# Interface changes in a minibinder against a CENP-V/GFA domain-containing protein

The starting design is a 65-residue minibinder that lays its fourth strand along a strand edge of its target, a CENP-V/GFA domain-containing protein from Stappiaceae. All structures are computer models, and the effects on binding are predicted from them, not measured.

Target: MSFEGGCLCGQVRYVSNVAPITTVHCCCTDCRRIGGTGHATHTVVTTDAFECSGALTEYEKVADSGNRINRRFCPTCGSAIFHTRDGLEGMVVLRTSSLDDPEAVKPERVLYTGSAVSWDVIDRSIPAFEKMSRPPTRR

Starting design: GRRRRRYKVEVEISPPQRDYNGNTVYYIELKAFRGGQLMVVVLRAAPTRAAAERIARRLRRKYAQ

A model of the two together, with the target as the first chain:
């Protein structure tokens, strides 16, 4: 199954030719600041079939854990597109809102609920974790 | 094609890693730049270093021409 997406202005486009591993909401402070609401939603794919074209700006941040997170976004319209990070080698974390068809995925977990803001209503029917949970390792 | 994009290409092959299924894997990242602007990111994976090197050479040729 091919997953495609891009930025608001259309100059960044990507394709992933593998099925997503998982989709999650993340309420951590960094995700809130980049997500445009009280959280961000991420769709994780493997790197083995990913390609992105268009002008991108990279923003690298070293988290308190020492892990590097390298975020890519469109410099023209500001859309966040994807990130890669230490600790998730071989994975691309897509911003789910950048998918052409966001209905093709379904959030399965909510991470960092301890950082959630009170007005951010999140699906209570799915597992919630105060911190990170790891995606399933076998497919 | 008739007109080629000229990119400055950077390709990195990771040390051997374990993928999400526990298998040995090498990750490959191509970045292509034009005038200092990042324009292309290609991510791939391979089960052996030799395969990763073949992929890296193919990517360099595709974007540096």

Binder Leu38, Met39, Val41, Leu43 and Arg44 form backbone hydrogen bonds with target Leu56, Gly54, Cys52, Phe50 and Thr47, respectively. The binder's third strand, helix and Tyr20 loop add side-chain contacts. Every change below is in the binder.

## The paired strand and its flanks

The first mutant combines Q17K, L38Y, M39V and R44Y. The original side chains, in order, graze target Glu89, lie against Leu56 and Glu58, cover Gly54 and Ala55, and form a salt bridge with Glu51. Against the running best, here the starting design, predicted binding is far weaker. No reliable pose emerges, so the cause cannot be traced.

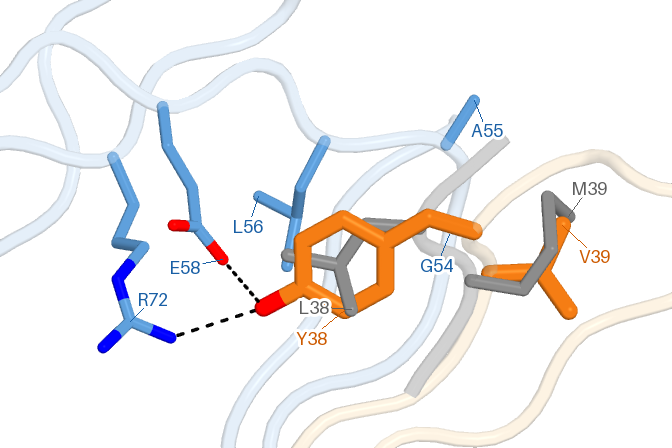
L38Y and M39V, with old side chains gray and new ones orange, near target Ala55, Leu56 and Glu58 in blue. These views use one predicted model apiece and draw its polar contacts as dashes; the text follows the consensus of the predictions, so the two can differ.

Y27F, L38K, L43Q and A45S alter residues touching target Glu89 and Gly90, Leu56 and Glu58, Thr47 and Phe50, and Asp48, respectively. Modelled binding deteriorates sharply versus the running best. The placement is uncertain, but a polar glutamine may suit target Phe50 poorly.

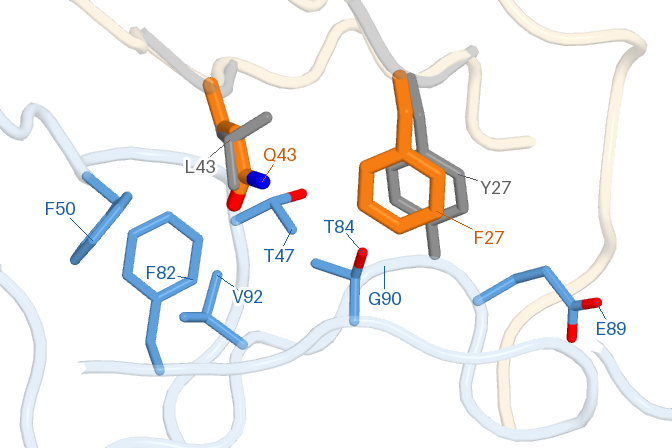
L43Q and Y27F, overlaid on the earlier pose, near target Phe50, Glu89 and Gly90.

Y20F, Y27R, E29A and V42R replace residues contacting target Ile21 and Thr46, Glu89 and Gly90, Arg72, and Glu51. This mutant is predicted to bind much less tightly than the running best. Binder Phe20 meets target Ile21 and Met91, Arg27 keeps the old contacts, and Ala29 loses its partner. Binder Arg42 pairs with target Glu51 while binder Arg44 loses that salt bridge, suggesting the arginines compete.

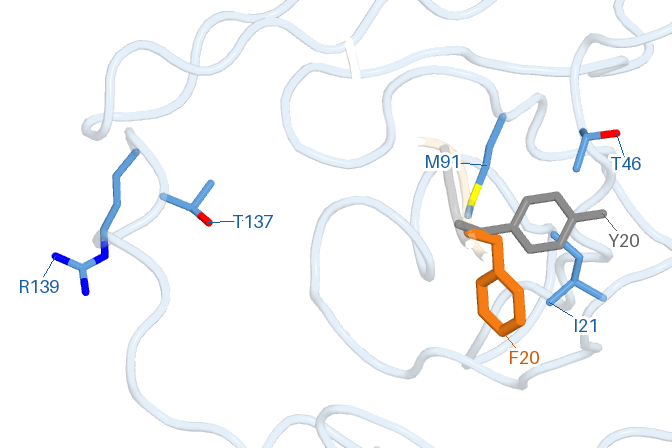
Y20F near target Ile21, Thr46 and Met91.

Q17H, Y27D, L38M and L43D change side chains near target Glu89, Gly90, Leu56 and Phe50. Judged against the running best, the computed hold is far looser. No dependable pose results; plausibly, aspartate is unwelcome both beside acidic target Glu89 and against nonpolar Phe50.

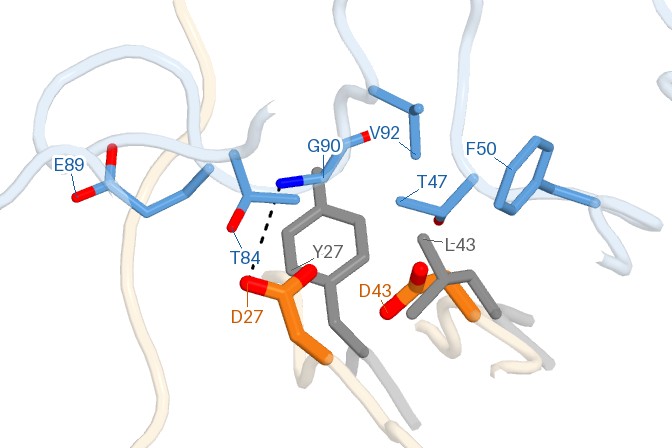
L43D and Y27D near target Phe50, Glu89 and Gly90.

Y20H, N21D, Q37L and M39G come next. Binder Tyr20 rests on target Ile21 and Thr46, binder Gln37 and Met39 flank target Ala55, and binder Asn21 has no lasting contact. Predicted binding is much weaker than for the running best. The model cannot place this mutant reliably, perhaps because flexible glycine loosens the pairing strand.

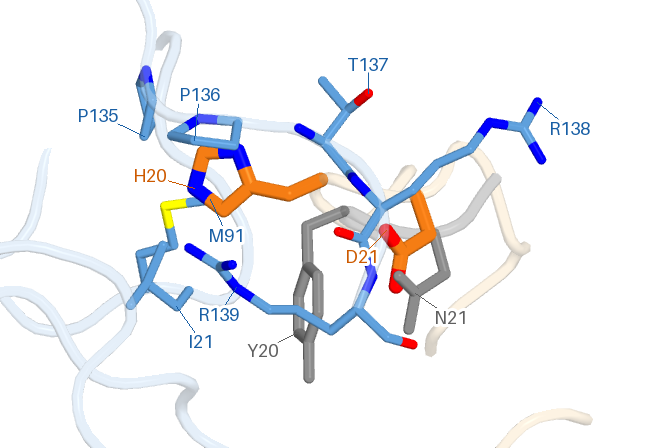
Y20H and N21D, overlaid on the earlier pose, near target Ile21, Met91 and Pro136.

Q17M, Y27F, L30M and L43M affect residues that respectively brush target Glu89, cover Glu89 and Gly90, make no stable contact, and meet Thr47 and Phe50. Modelled binding improves over the running best, and all four changes are carried forward. Binder Met17 settles against target Glu89, Phe27 preserves the ring's contacts, and Met43 additionally reaches target Val92. Target Glu51 gains packing from binder Arg44 but loses its hydrogen bond to binder Tyr63. Long, flexible methionines may fill the interface better, though no change is isolated.

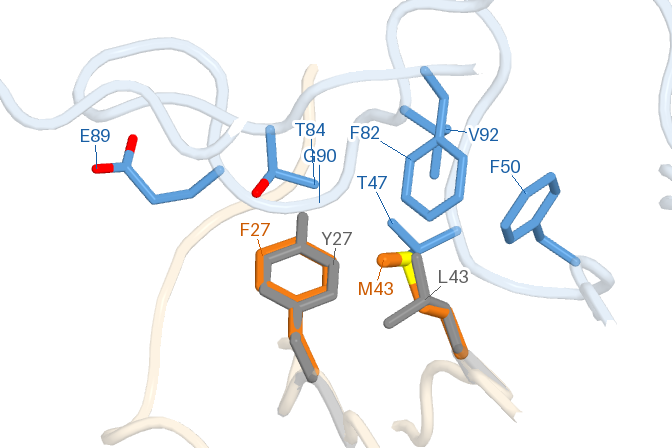
L43M and Y27F near target Phe50, Glu89 and Val92.

## The face over target Phe50 and Phe82

L38V, M39Q, V41T and R44S replace strand residues touching target Leu56, Ala55, Phe82 and Glu51, respectively. The mutant is expected to bind far less tightly than the running best. Without a trustworthy pose, lost nonpolar packing and a missing salt bridge are only plausible causes.

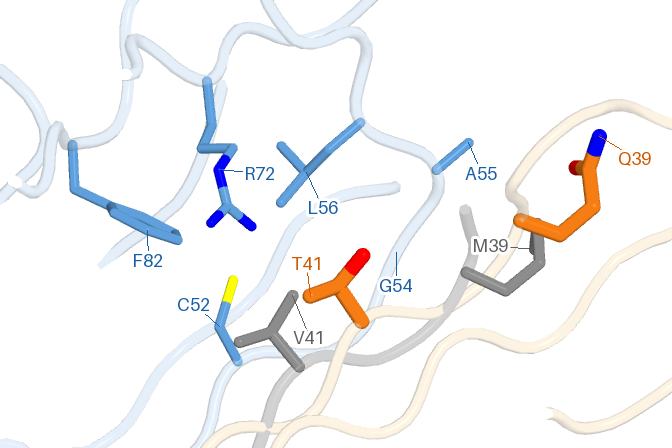
V41T and M39Q near target Cys52, Ala55 and Phe82.

K31H, Q37R, V40A and M43W alter residues that pair with target Glu58, touch Ala55 and Leu56, skim Cys52 through Gly54, and sit among Thr47, Phe50 and Val92. Judged against the running best, the predicted hold is much looser. The geometry is unresolved, but tryptophan may be too bulky for methionine's space.

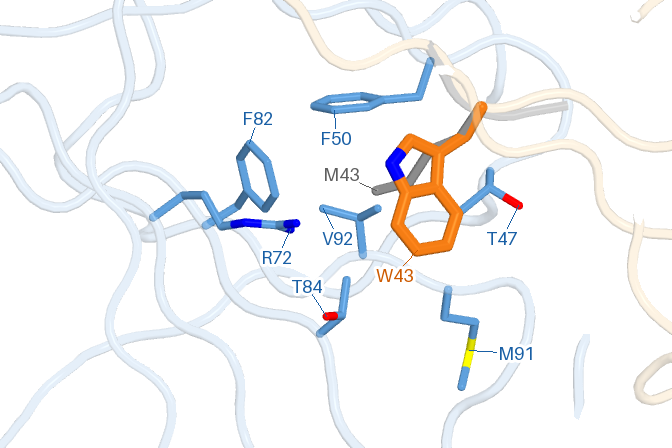
M43W near target Thr47, Phe50, Phe82 and Val92.

F27W, K31A, Q37R and A45V involve residues contacting target Glu89, Glu58, Ala55 and Asp48, respectively. Computed binding is far weaker than for the running best. No convincing complex forms in the model; crowding by larger side chains or removal of lysine's salt bridge could contribute.

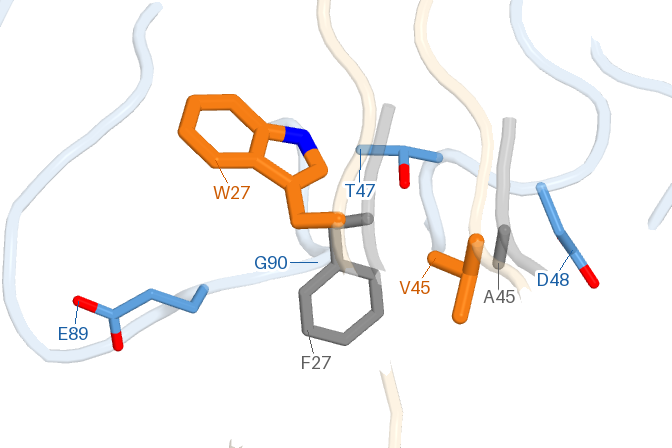
F27W and A45V near target Asp48, Glu89 and Gly90.

K31Q, L38H, V41F and V42T replace the partners of target Glu58, Leu56, Phe82 and Glu51. Predicted binding deteriorates greatly versus the running best. The pose is again doubtful, although phenylalanine may not fit where compact valine meets target Phe82.

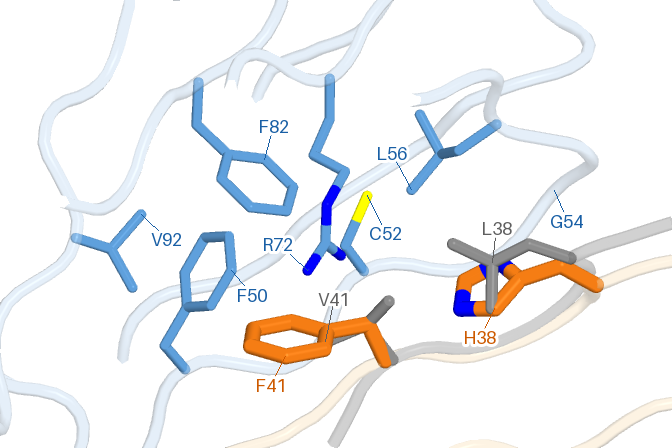
V41F and L38H near target Cys52, Leu56 and Phe82.

## The charged rim and the binder's loop

Among the residues altered by K8D, D19N, Y26H and E29S, only binder Glu29 has a steady contact, a salt bridge with target Arg72. This mutant is predicted to bind more tightly than the running best and replaces it. None of the new residues touches the target consistently, so that bridge appears dispensable. Elsewhere, binder Tyr20 gains packing on target Ile21, binder Arg44 shifts its packing from target Glu51 to Ala49, and binder Tyr63 recovers its hydrogen bond. The benefit may be indirect.

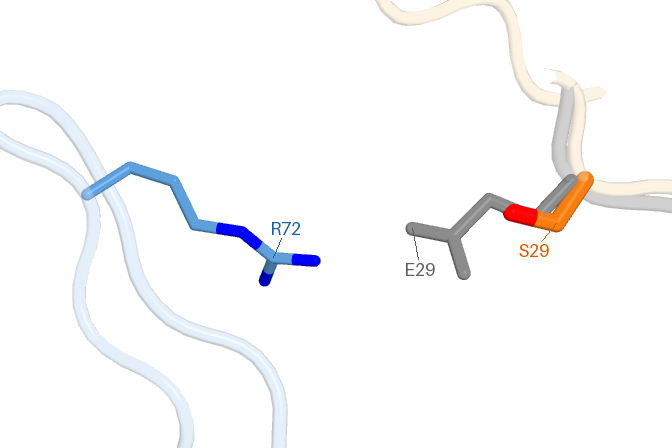
E29S near target Arg72.

N21R, M39L, R44Y and Y63E change a free loop residue, a residue against target Ala55, and polar partners of target Glu51. Judged against the running best, the modelled hold is far looser. No pose is dependable, but removing a positive charge and adding a negative one near target Glu51 is probably unfavorable.

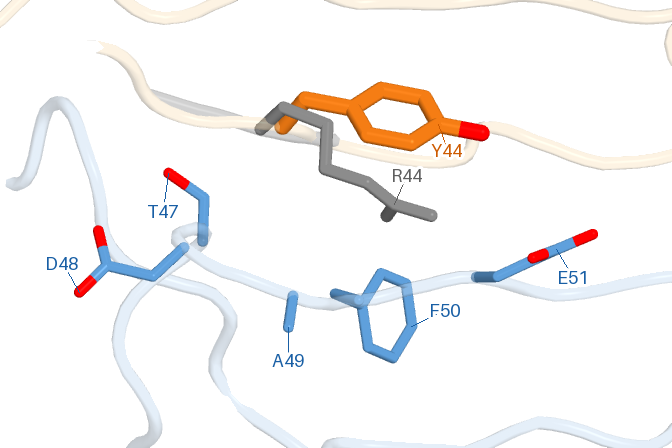
R44Y, overlaid on the earlier pose, near target Ala49, Phe50 and Glu51.

Y20V, N21D, M39L and R44Q follow. Binder Tyr20 lies against target Ile21, Met91 and Pro136, while binder Asn21 is free, Met39 touches target Ala55, and Arg44 engages target Thr47, Ala49, Phe50 and Glu51. Predicted binding is weaker than for the running best. Binder Val20 touches target Ile21 and Thr46, and Leu39 preserves methionine's contacts, but Gln44 retains only the backbone bond. Losing the ring or arginine's interactions may explain the decline.

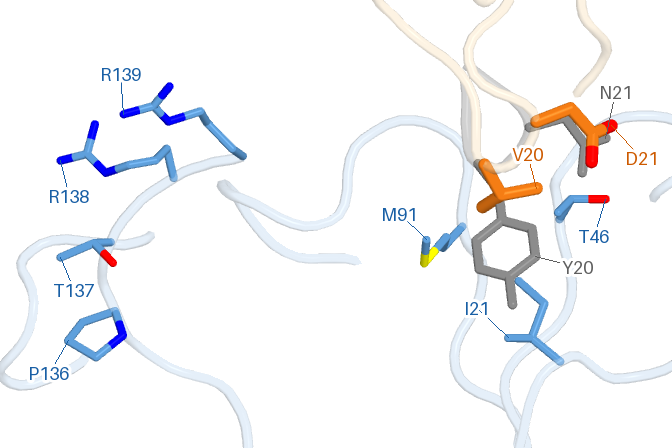
Y20V and N21D near target Ile21, Thr46, Met91 and Pro136.

Y20W, F27H, K31R and R44W replace residues whose partners include target Ile21, Glu89, Glu58 and Glu51, respectively. Computed binding deteriorates versus the running best. Binder Trp20 extends to target Thr137 and Arg138, and binder Arg31 keeps the salt bridge. However, binder His27 loses target Glu89, and Trp44 loses target Phe50 and Glu51, which may outweigh the broader loop contact.

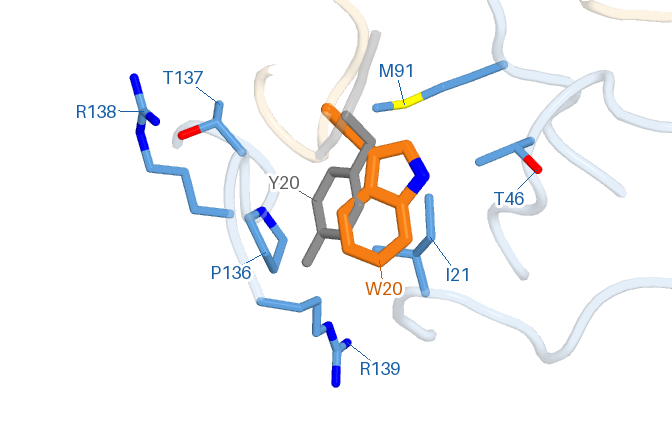
Y20W near target Ile21, Met91, Thr137 and Arg138.

L38M, M39Q, V40L and R44K alter residues that touch target Leu56, rest on Ala55, graze Ser53 and pair with Glu51. The mutant is expected to bind much less tightly than the running best. It has no reliable placement, leaving the cause unexplained; keeping the charge at binder position 44 is not enough here.

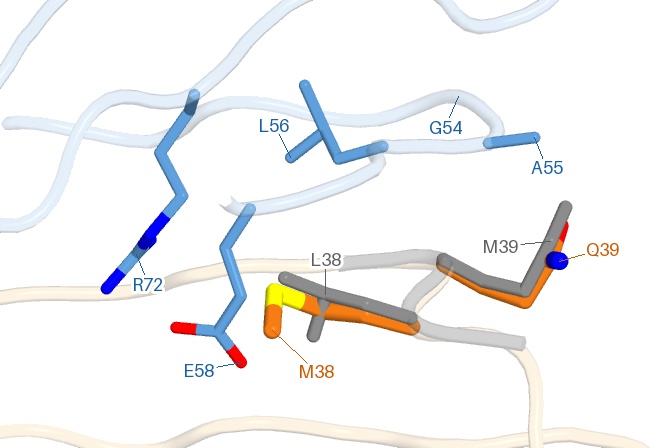
L38M and M39Q near target Ala55, Leu56 and Glu58.

## The helix and neighboring contacts

R4H, N21Y, K62R and Y63F replace residues without steady contacts, except binder Tyr63, which hydrogen-bonds to target Glu51. Judged against the running best, the predicted hold is firmer, and these changes are kept. Binder Tyr21 lies against target Thr46 and Arg138, and binder Arg62 forms a salt bridge with target Glu51, which Phe63 only brushes. The added ring packing, the charge pairing or both probably account for the gain.

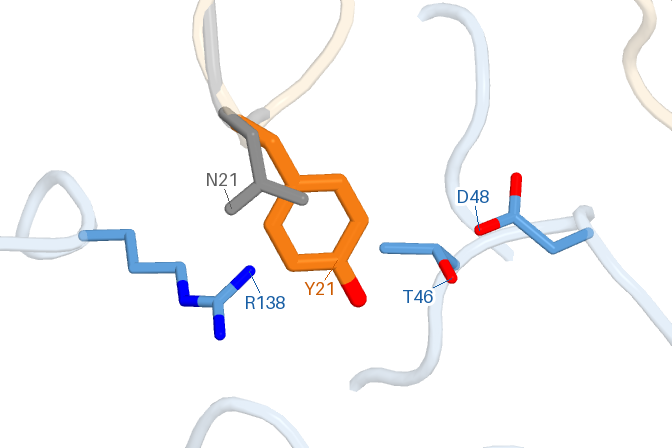
N21Y near target Thr46, Asp48 and Arg138.

V11I, M30L, M43L and F63Y change two residues without stable contacts, the methionine among target Thr47, Phe50 and Val92, and the ring grazing target Glu51. Predicted binding is about equivalent to that of the running best, which stays in place. Binder Leu43 loses target Val92, Tyr63 regains its hydrogen bond, and Met39 adds packing on target Gly54. These effects may be small or may cancel.

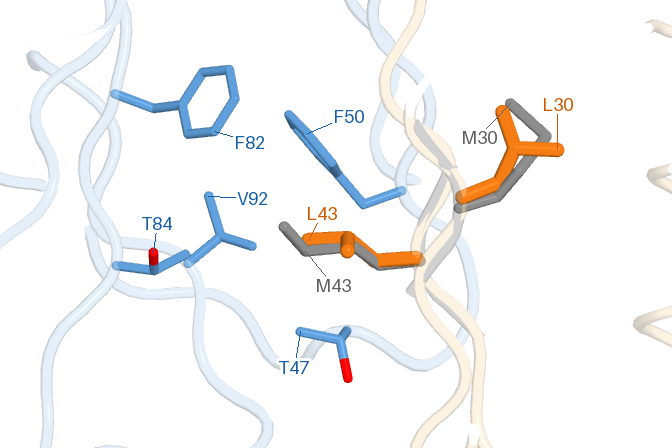
M43L and M30L with target Thr47, Phe50 and Val92.

## What the target wants from a binder

The best design overall carries R4H, K8D, Q17M, D19N, N21Y, Y26H, Y27F, E29S, L30M, L43M, K62R and Y63F. It is predicted to bind far better than the start, with a confidently modelled interface.

Final design: GRRHRRYDVEVEISPPMRNYYGNTVHFISMKAFRGGQLMVVVMRAAPTRAAAERIARRLRRRFAQ

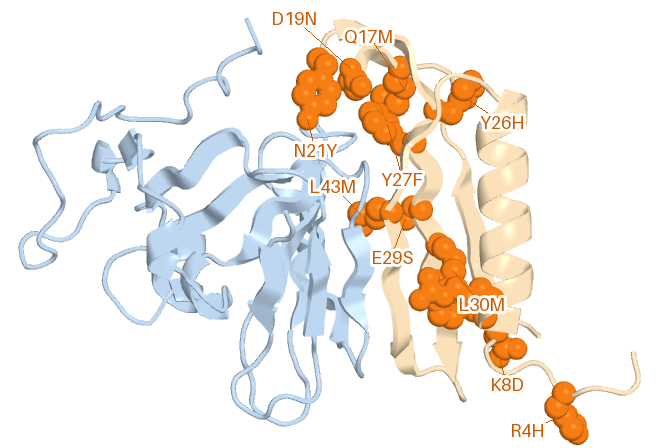
The final complex, with the target pale blue, the binder pale orange and side chains that differ from the start as orange spheres.

The predictions favor an intact binder strand paired with target Thr47 through Leu56, bearing nonpolar side chains: leucine at 38, methionine at 39, compact valine at 41, and methionine or leucine at 43. They also favor positive charges facing the target's acids, with binder Arg44 and Arg62 at target Glu51 and binder Lys31 at target Glu58. On the flanks, binder tyrosines at 20 and 21 cover the patch around target Ile21, Thr46 and Arg138, while binder Met17 and Phe27 lie against target Glu89.

Because every mutant combines several changes, these preferences remain inferences. The predictions argue against polar or very bulky side chains at binder positions 41 and 43, glycine in the pairing strand, acids near target Glu51 or Glu89, and any change that costs binder Arg44 its salt bridge.